The target is a GntR-family transcriptional regulator from the Terrabacteria group, or possibly one domain of it.

Target sequence: MKWILNEEEPIYIQIARAIEDEILQEGFLEEAQIPSTNELSRVYQINPATVLKGINLLVERNILYKKRGIGMFISTGAVSAIKETRKESFKQVVITNLLEEAKKLGISKKDLIEMIEMSKEEL

The starting binder was an antibody Fv: VH: QVQLVQSGAEVKKPGASVKVSCKAFGYIFTNHWLHWVRQAPGQGLEWVGWIDPYGGETRYAQKFQGRVTMTRDTSISTAYMELSRLRSDDTAVYYCARMDFDRVQKGDSWGQGTMVTVSS VL: DIQMTQSPSSVSASVGDRVTIACQASQYIDPFVNWYQQRPGKAPQLLIYAADKLQSGVPSRFSGSGSGTDFTLTINSLQPEDFATYYCQQYQDGVTTFGGGTKLEIK

In silico complex, binder last:
């Protein structure tokens, strides 16, 4: 597993997103154990506190859960929860930005719908 | 090009408080944790705590719990450390430092230090 | 808290000598150990991170080694600019502790 991290956001947010992507792509299966904070820190050469903070964001959202003394595990239903959160973010951020840009260009919602329907890209 | 610039020297009496500032340049202030480390004259380095400027979360060394408060103002890329109920053994140089060793953020950066002298 | 015991507290050496400085942790911390150099009147500077990785711009005469609880900084062929105080640091679990320091003096 190789994560590409950048300076655009705090690294712990990027770590949380990378773990979610592994779950969505079935690199990590629900109820499976993920690598420990220390293992992830060694493999990716990232400060353990930064890795832990990223993991804790997912624990707070019930994507991961802790078995004390054993490790971190992917919650049952994590795939659905991640998808629901990303769909909401898609509505609140991606669609909003699209509409703002369309407004600047004088593109109506009707025109936007038409553009989407005429697109050759498959969903 | 990363630079941390600290406020000037302070002289305080026992029982007072001191607030040291640390202004960051050359990086995205909220993307990196900032540490405070002190050094008494002729002595070694002592970690005081860190602040994550993104959300303001802090963690303090046990020795300072209850006497130290770390804050930040993201609009001016500045972190603060306030130490209360000062004692003579709090006399030290106080450093802010970016001690982030993640592989995309190689290296450390230290402020120039702020001398805090506590004397009656 | 994890204790870092650094030895020796001081060492006298000549230019060209090889010096070894040791640091022992009170519990397993591998590889979350850094080494710093501090020249008089200056802020510390990172030399080695993650036990054995050389920071960019640091001369190759510096090296770190060790595992588990026992870590070593080695300086080969000492130069005049290497006479300074050296500190180890552990950074496991978001809490950090420095060793007591080793002052390297010219003989």

The site comprised two stretches of the target. One ran from a loop at Leu5 to Pro10 into a helix bearing Ile11, Tyr12 and Ile13. The other spanned Asn38 to Lys53, with two helical segments joined by a short loop. Below, binder residues carry the label VH or VL, and unlabelled residues belong to the target. Numbering is sequential along each chain and follows no antibody scheme.

All structures and binding effects came from computation, not measurement. Each mutant was made from the best design so far, the incumbent, and compared with it.

## Mutant 1: VL 92 and 93

The predicted call on VL p.Gln92His with VL p.Asp93Ser was no real difference. VL Gln92 had only grazed Asn38, whereas histidine packed against it and formed a hydrogen bond. The serine brushed Ala49, where aspartate had lacked a steady partner. These added contacts brought no evident benefit, and the starting design remained the incumbent.

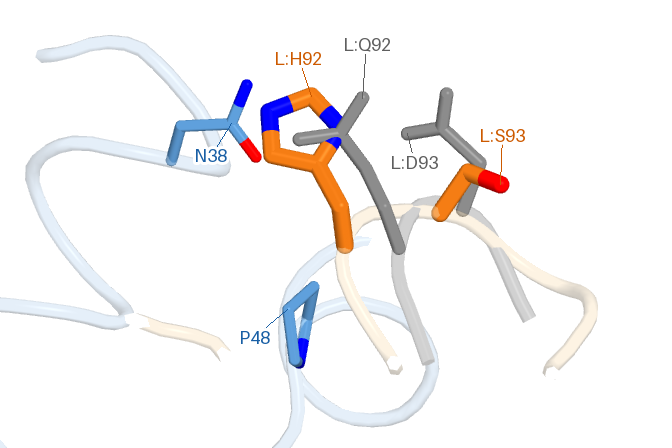
VL p.Gln92His and VL p.Asp93Ser, with old side chains in gray, new ones in orange, and target Asn38 and Pro48 in blue. Throughout, dashed lines are the polar contacts of just the one model drawn; the text counts only contacts that most of the models share.

## Mutant 2: VH 31 and 105

Next to the incumbent, the mutant carrying VH p.Asn31Gly and VH p.Gln105His was predicted to bind far worse. VH Asn31 had hydrogen-bonded to the Glu7 backbone and rested against Glu9 and Pro10, while VH Gln105 scarcely reached Glu7. The mutant could not be placed reliably on the target. Losing the asparagine side chain was the likelier cause, though the pairing left that unproven.

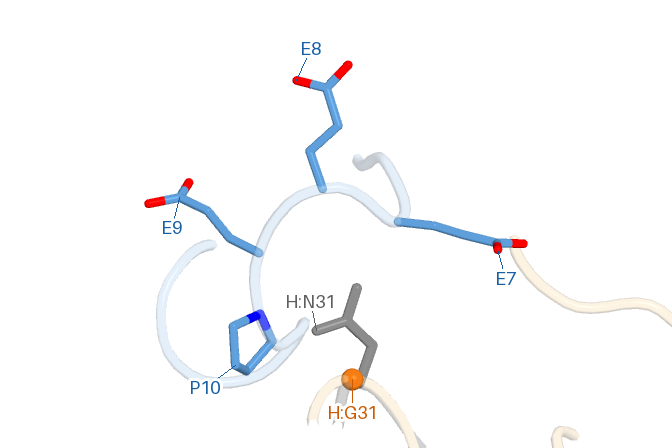
VH p.Asn31Gly beside target Glu7, Glu8, Glu9 and Pro10.

## Mutant 3: VH 55

The computed effect of VH p.Gly55Asp on binding was positive. Glycine at this CDR-H2 position had made no lasting contact, but aspartate formed a salt bridge with Lys53. That lysine already paired with VH Asp52 and VH Glu57, so the gain probably came from further negative charge around its tip. This mutant became the incumbent.

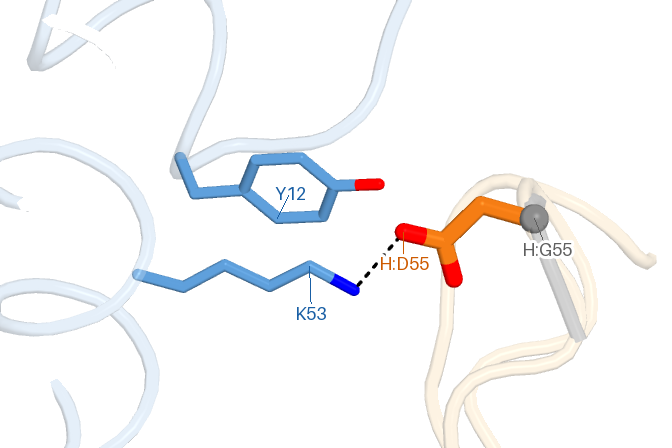
VH p.Gly55Asp near target Tyr12 and Lys53.

## Mutant 4: VH 54 and 57

With VH p.Tyr54Phe and VH p.Glu57Asn applied, binding was expected to go down. Phenylalanine kept the tyrosine's packing against Pro10 and Ile13, but the neutral asparagine only skimmed Lys53, where glutamate had formed a salt bridge. The lost charge pair seemed the likelier culprit, although neither mutation was tried alone. New contacts from VH Val104 to Asn6 and Ile11 did not compensate.

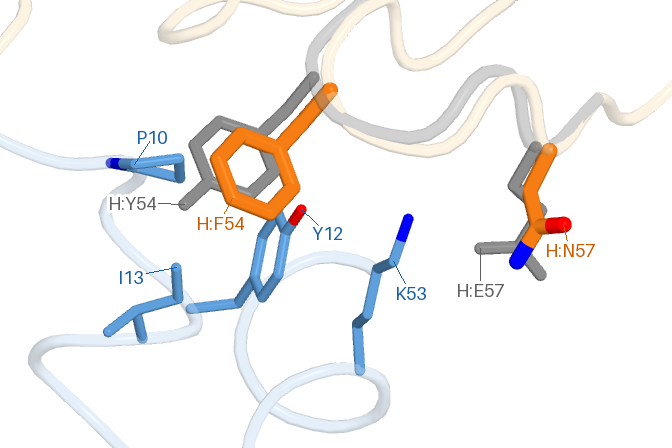
VH p.Tyr54Phe and VH p.Glu57Asn with target Pro10, Tyr12, Ile13 and Lys53.

## Mutant 5: VH 31

Modelling VH p.Asn31Arg suggested much poorer binding. Asparagine had fitted against Glu9 and Pro10 while bonding to the Glu7 backbone; with arginine, no trustworthy complex emerged. A positive charge might look attractive beside this acidic loop, but the position apparently depended on the fit of a short amide.

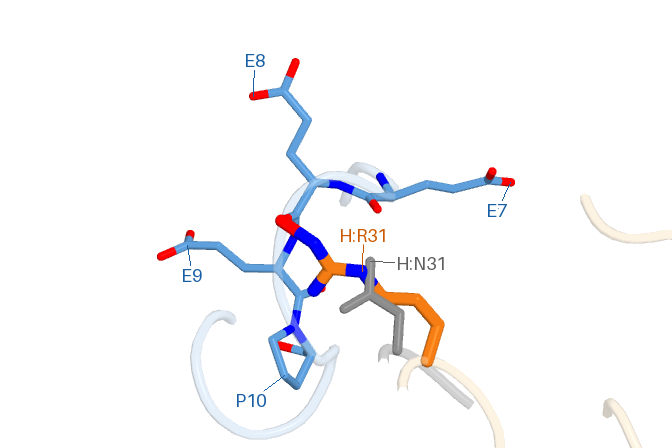
VH p.Asn31Arg beside target Glu7, Glu8, Glu9 and Pro10.

## Mutant 6: VH 102

For VH p.Asp102Phe, the computed verdict was little difference. In the incumbent, this CDR-H3 aspartate lay against Ile46, whereas phenylalanine lay against Leu5 and Ile11. An aromatic ring suits such hydrophobic neighbours, but it may simply have traded one contact patch for another. The mutation was not kept.

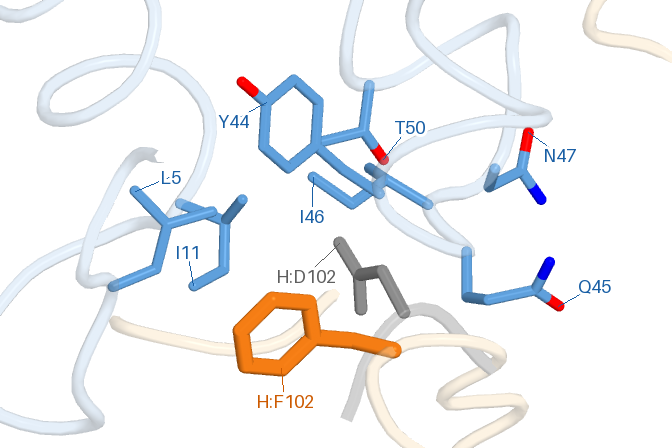
VH p.Asp102Phe among target residues including Leu5, Ile11, Ile46 and Asn47.

## Mutant 7: VH 33 and VL 92

Against the incumbent, the combination of VH p.Trp33Val and VL p.Gln92Ser was predicted to bind far worse. VH Trp33 had covered Ala49, Thr50 and Lys53, while VL Gln92 made only glancing contact with Asn38 and Pro48. The mutant had no dependable bound arrangement. Valine probably could not cover the helix as the broad indole had, though the serine's share was not isolated.

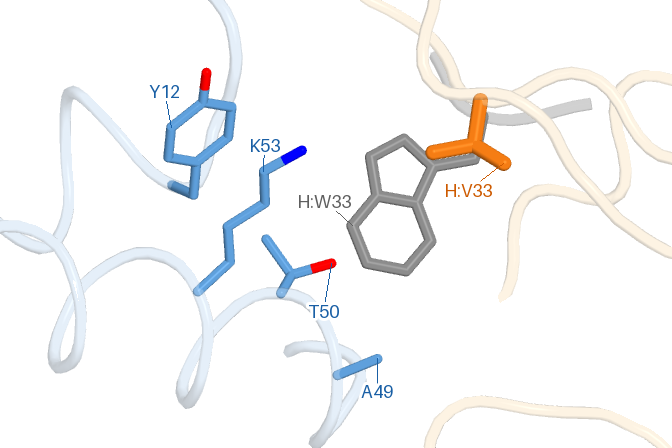
VH p.Trp33Val with target Tyr12, Ala49, Thr50 and Lys53.

## Mutant 8: VH 33

On its own, VH p.Trp33Ser had a negative effect on predicted binding. Serine retained none of the tryptophan's packing against Ala49, Thr50 and Lys53, and VL Phe32 also lost touch with Asn38. This single mutation supported the idea that the helix needed a large, flat side chain laid across it.

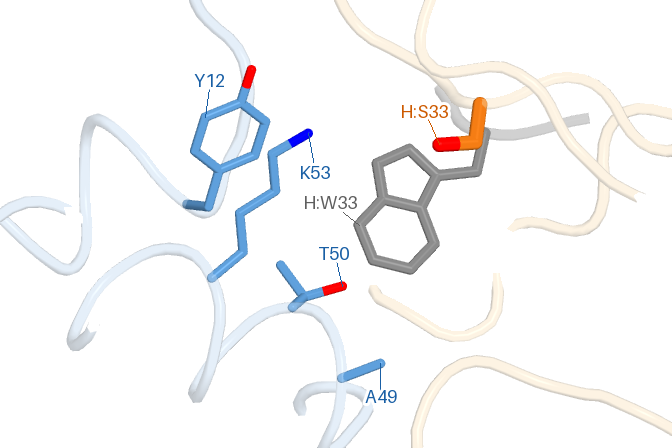
VH p.Trp33Ser with target Tyr12, Ala49, Thr50 and Lys53.

## Mutant 9: VH 104

When VH p.Val104His was applied, computed binding stayed about flat. The valine had touched Leu5 and Ile11 in the starting model but held no steady contact in this incumbent, and histidine merely brushed Gln45. With contacts that came and went, the position probably contributed little. The incumbent stood.

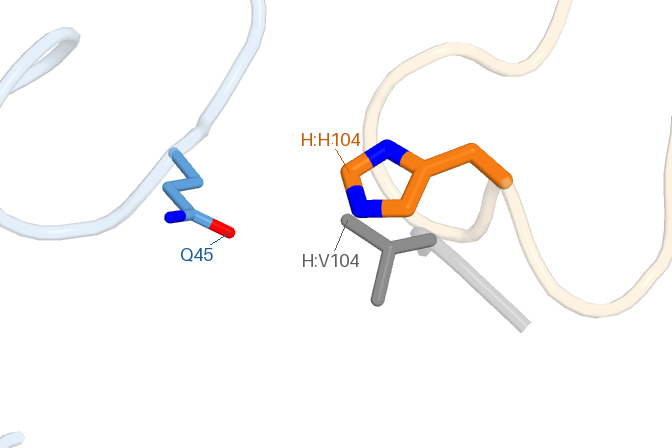
VH p.Val104His near target Gln45.

## Mutant 10: VL 32

Evaluating VL p.Phe32Ile suggested far poorer predicted binding. The CDR-L1 phenylalanine had spanned Asn38, Ser41 and Pro48, whereas isoleucine reached only Pro48. Contacts gained by VH Val104 with Asn6 and Ile11 did not offset this. Hydrophobicity alone seemed insufficient: the ring's reach across both helical segments probably mattered.

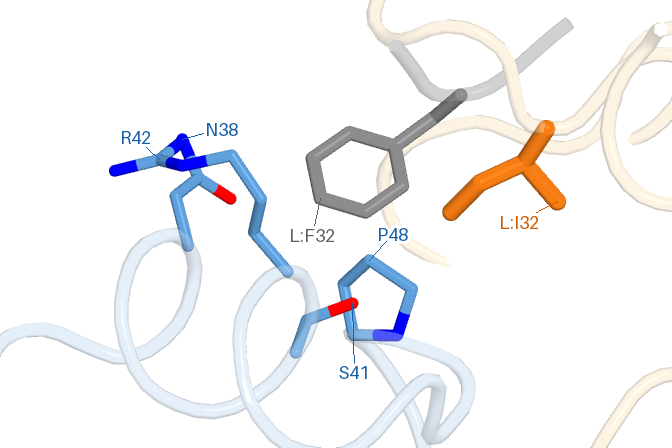
VL p.Phe32Ile with target Asn38, Ser41, Arg42 and Pro48.

## Mutant 11: VH 52 and VL 94

The predicted call on VH p.Asp52Met with VL p.Gly94Thr was better binding. Methionine gave up the aspartate's hydrogen bond to Tyr12 and salt bridge to Lys53, but packed against both residues. Threonine settled against Ala49, which glycine had hardly reached. Elsewhere, VH Trp33 gained a hydrogen bond to Thr50, and VH Val104 met Asn6 and Ile11.

With VH Asp55 and VH Glu57 still pairing with the lysine, nonpolar packing may have been worth more than another charge. Neither mutation could be credited alone, and both entered the new incumbent.

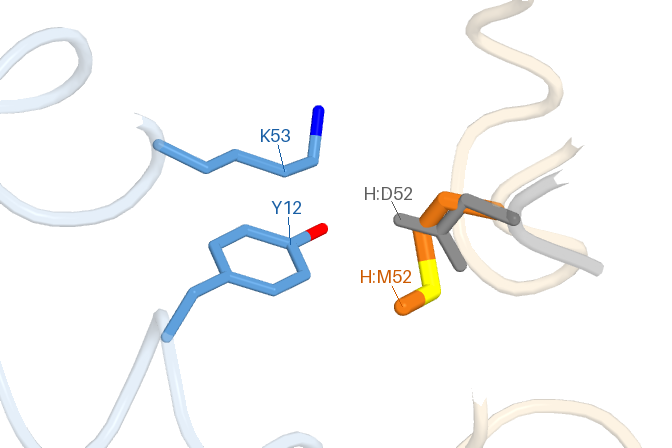
VH p.Asp52Met beside target Tyr12 and Lys53.

## Mutant 12: VH 52 and VL 31

Next to that incumbent, the mutant with VH p.Met52Val and VL p.Pro31Ile was modelled as binding better. Valine kept the packing against Tyr12 and Lys53, and isoleucine kept that against Arg42. Nearby, VL Asp30 exchanged its backbone hydrogen bond to Arg42 for a salt bridge and gained a hydrogen bond to Asn38. VL Tyr91 picked up Asn47, while VH Trp33 lost its bond to Thr50.

Removing the rigid proline may have let CDR-L1 settle more favorably, though the valine could also have contributed. Both mutations were carried forward.

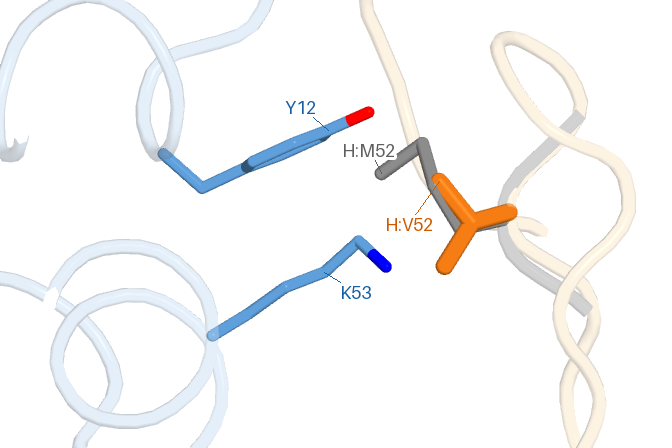
VH p.Met52Val beside target Tyr12 and Lys53.

## Mutant 13: VL 30 and 91

The computed effect of VL p.Asp30Arg with VL p.Tyr91Asp was strongly negative. VL Asp30 had engaged Asn38 and Arg42, and VL Tyr91 had rested on Asn47 and Pro48. No reliable complex was obtained for the mutant. Repulsion from Arg42, loss of aromatic packing, or both could have been responsible.

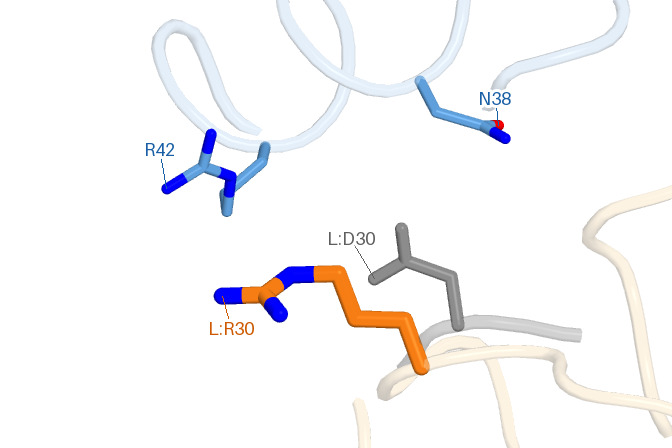
VL p.Asp30Arg near target Asn38 and Arg42.

## Mutant 14: VH 33 and VL 30

With VH p.Trp33Glu and VL p.Asp30Leu applied, binding was expected to fall sharply. The mutations removed both the indole covering Ala49, Thr50 and Lys53 and the carboxylate holding Asn38 and Arg42, and the mutant's placement became uncertain. This agreed with the earlier replacements of VH Trp33, but did not establish the leucine's own cost.

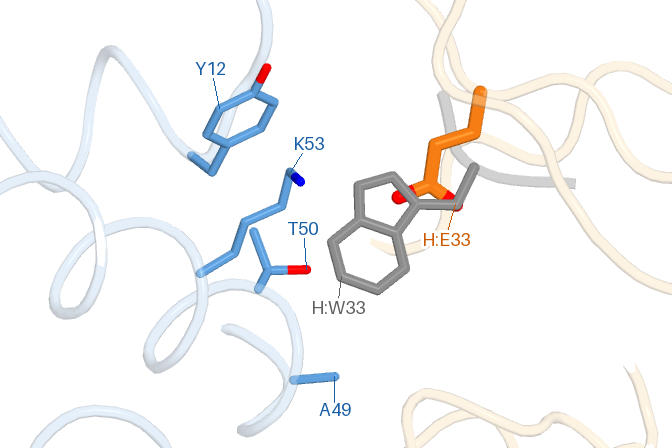
VH p.Trp33Glu with target Tyr12, Ala49, Thr50 and Lys53.

## Mutant 15: VL 92 and 95

Modelling VL p.Gln92Ser with VL p.Val95Tyr suggested essentially unchanged binding. VL Gln92 by now hydrogen-bonded to Asn38, whereas serine only grazed Pro48. Neither residue at VL 95 engaged the target steadily, and VL Thr94 lost its packing against Ala49. These CDR-L3 contacts therefore looked dispensable, and the incumbent was retained.

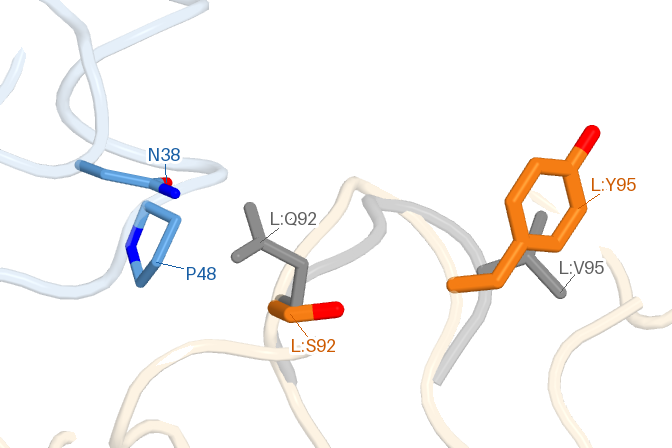
VL p.Gln92Ser and VL p.Val95Tyr with target Asn38 and Pro48.

## Mutant 16: VH 104

For VH p.Val104Pro, the predicted call was no clear difference. In this incumbent, valine lay against Leu5, Asn6, Glu7 and Ile11, while proline kept only a faint touch on Glu7. VH Asp102 gained a hydrogen bond to the Asn47 backbone, but the contacts did not fully explain why so much packing could be spared. The proline was not adopted.

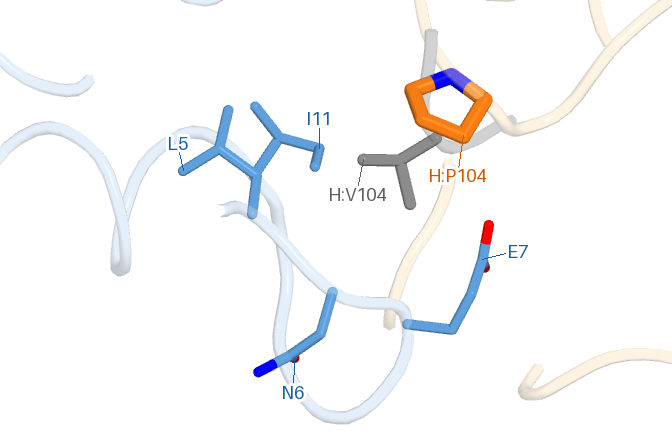
VH p.Val104Pro with target Leu5, Asn6, Glu7 and Ile11.

## Mutant 17: VH 32 and 105

The mutant carrying VH p.His32Tyr and VH p.Gln105Asn was predicted to bind about as well as the incumbent. Tyrosine packed against Glu7 and hydrogen-bonded to it, where histidine no longer had a steady contact. Meanwhile, the shorter asparagine lost the glutamine's packing against that same glutamate. Gain and loss may have cancelled, and neither mutation was kept.

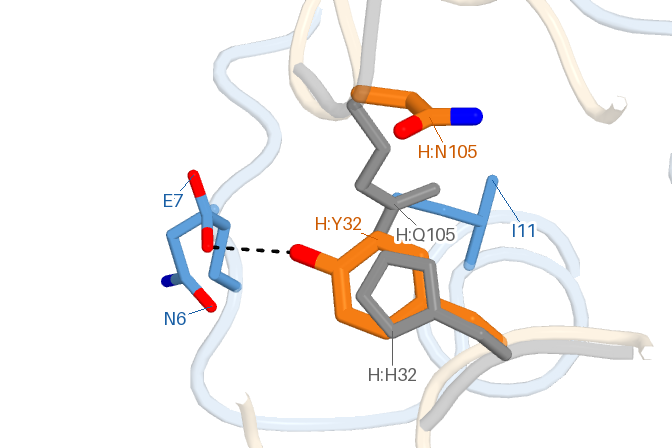
VH p.His32Tyr and VH p.Gln105Asn with target Asn6, Glu7 and Ile11.

## The resulting design

The best design overall was mutant 12, predicted to bind far better than the start. Relative to the start, it carried VH p.Asp52Val, VH p.Gly55Asp, VL p.Pro31Ile and VL p.Gly94Thr.

Final sequence: VH: QVQLVQSGAEVKKPGASVKVSCKAFGYIFTNHWLHWVRQAPGQGLEWVGWIVPYDGETRYAQKFQGRVTMTRDTSISTAYMELSRLRSDDTAVYYCARMDFDRVQKGDSWGQGTMVTVSS VL: DIQMTQSPSSVSASVGDRVTIACQASQYIDIFVNWYQQRPGKAPQLLIYAADKLQSGVPSRFSGSGSGTDFTLTINSLQPEDFATYYCQQYQDTVTTFGGGTKLEIK

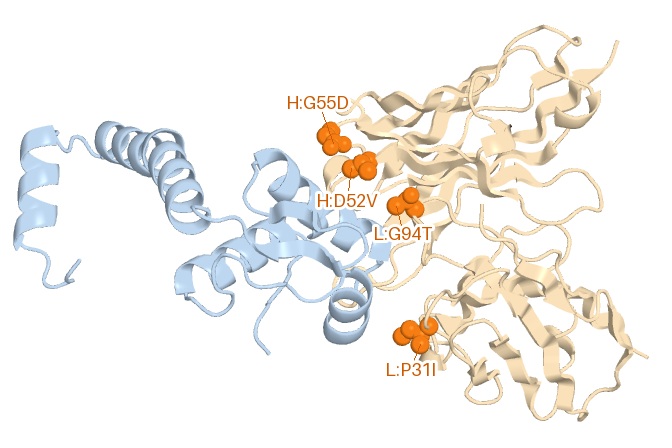
The whole final complex, with the target in pale blue, the binder in pale orange and side chains that differ from the start as orange spheres.

## What the target wanted

The predictions favored broad aromatic side chains on the target's helices: VH Trp33 over Ala49, Thr50 and Lys53, and VL Phe32 across Asn38, Ser41 and Pro48. They also favored the short amide of VH Asn31 at the Glu7 backbone and an acid at VH 55 facing Lys53.

Paired mutations gave less direct support for acids at VH 57 and VL 30, opposite Lys53 and Arg42, and for an aromatic ring at VL 91. The same caution applied to branched hydrophobic residues at VH 52 and VL 31, and to threonine at VL 94. The changes tried at VH 102 and VH 104 mattered little, as did the paired changes confined to VL 92, 93 and 95.

The predictions argued against shrinking VH Trp33 or VL Phe32, replacing VH Asn31 with arginine or probably glycine, and, more tentatively, removing the acids at VH 57 and VL 30.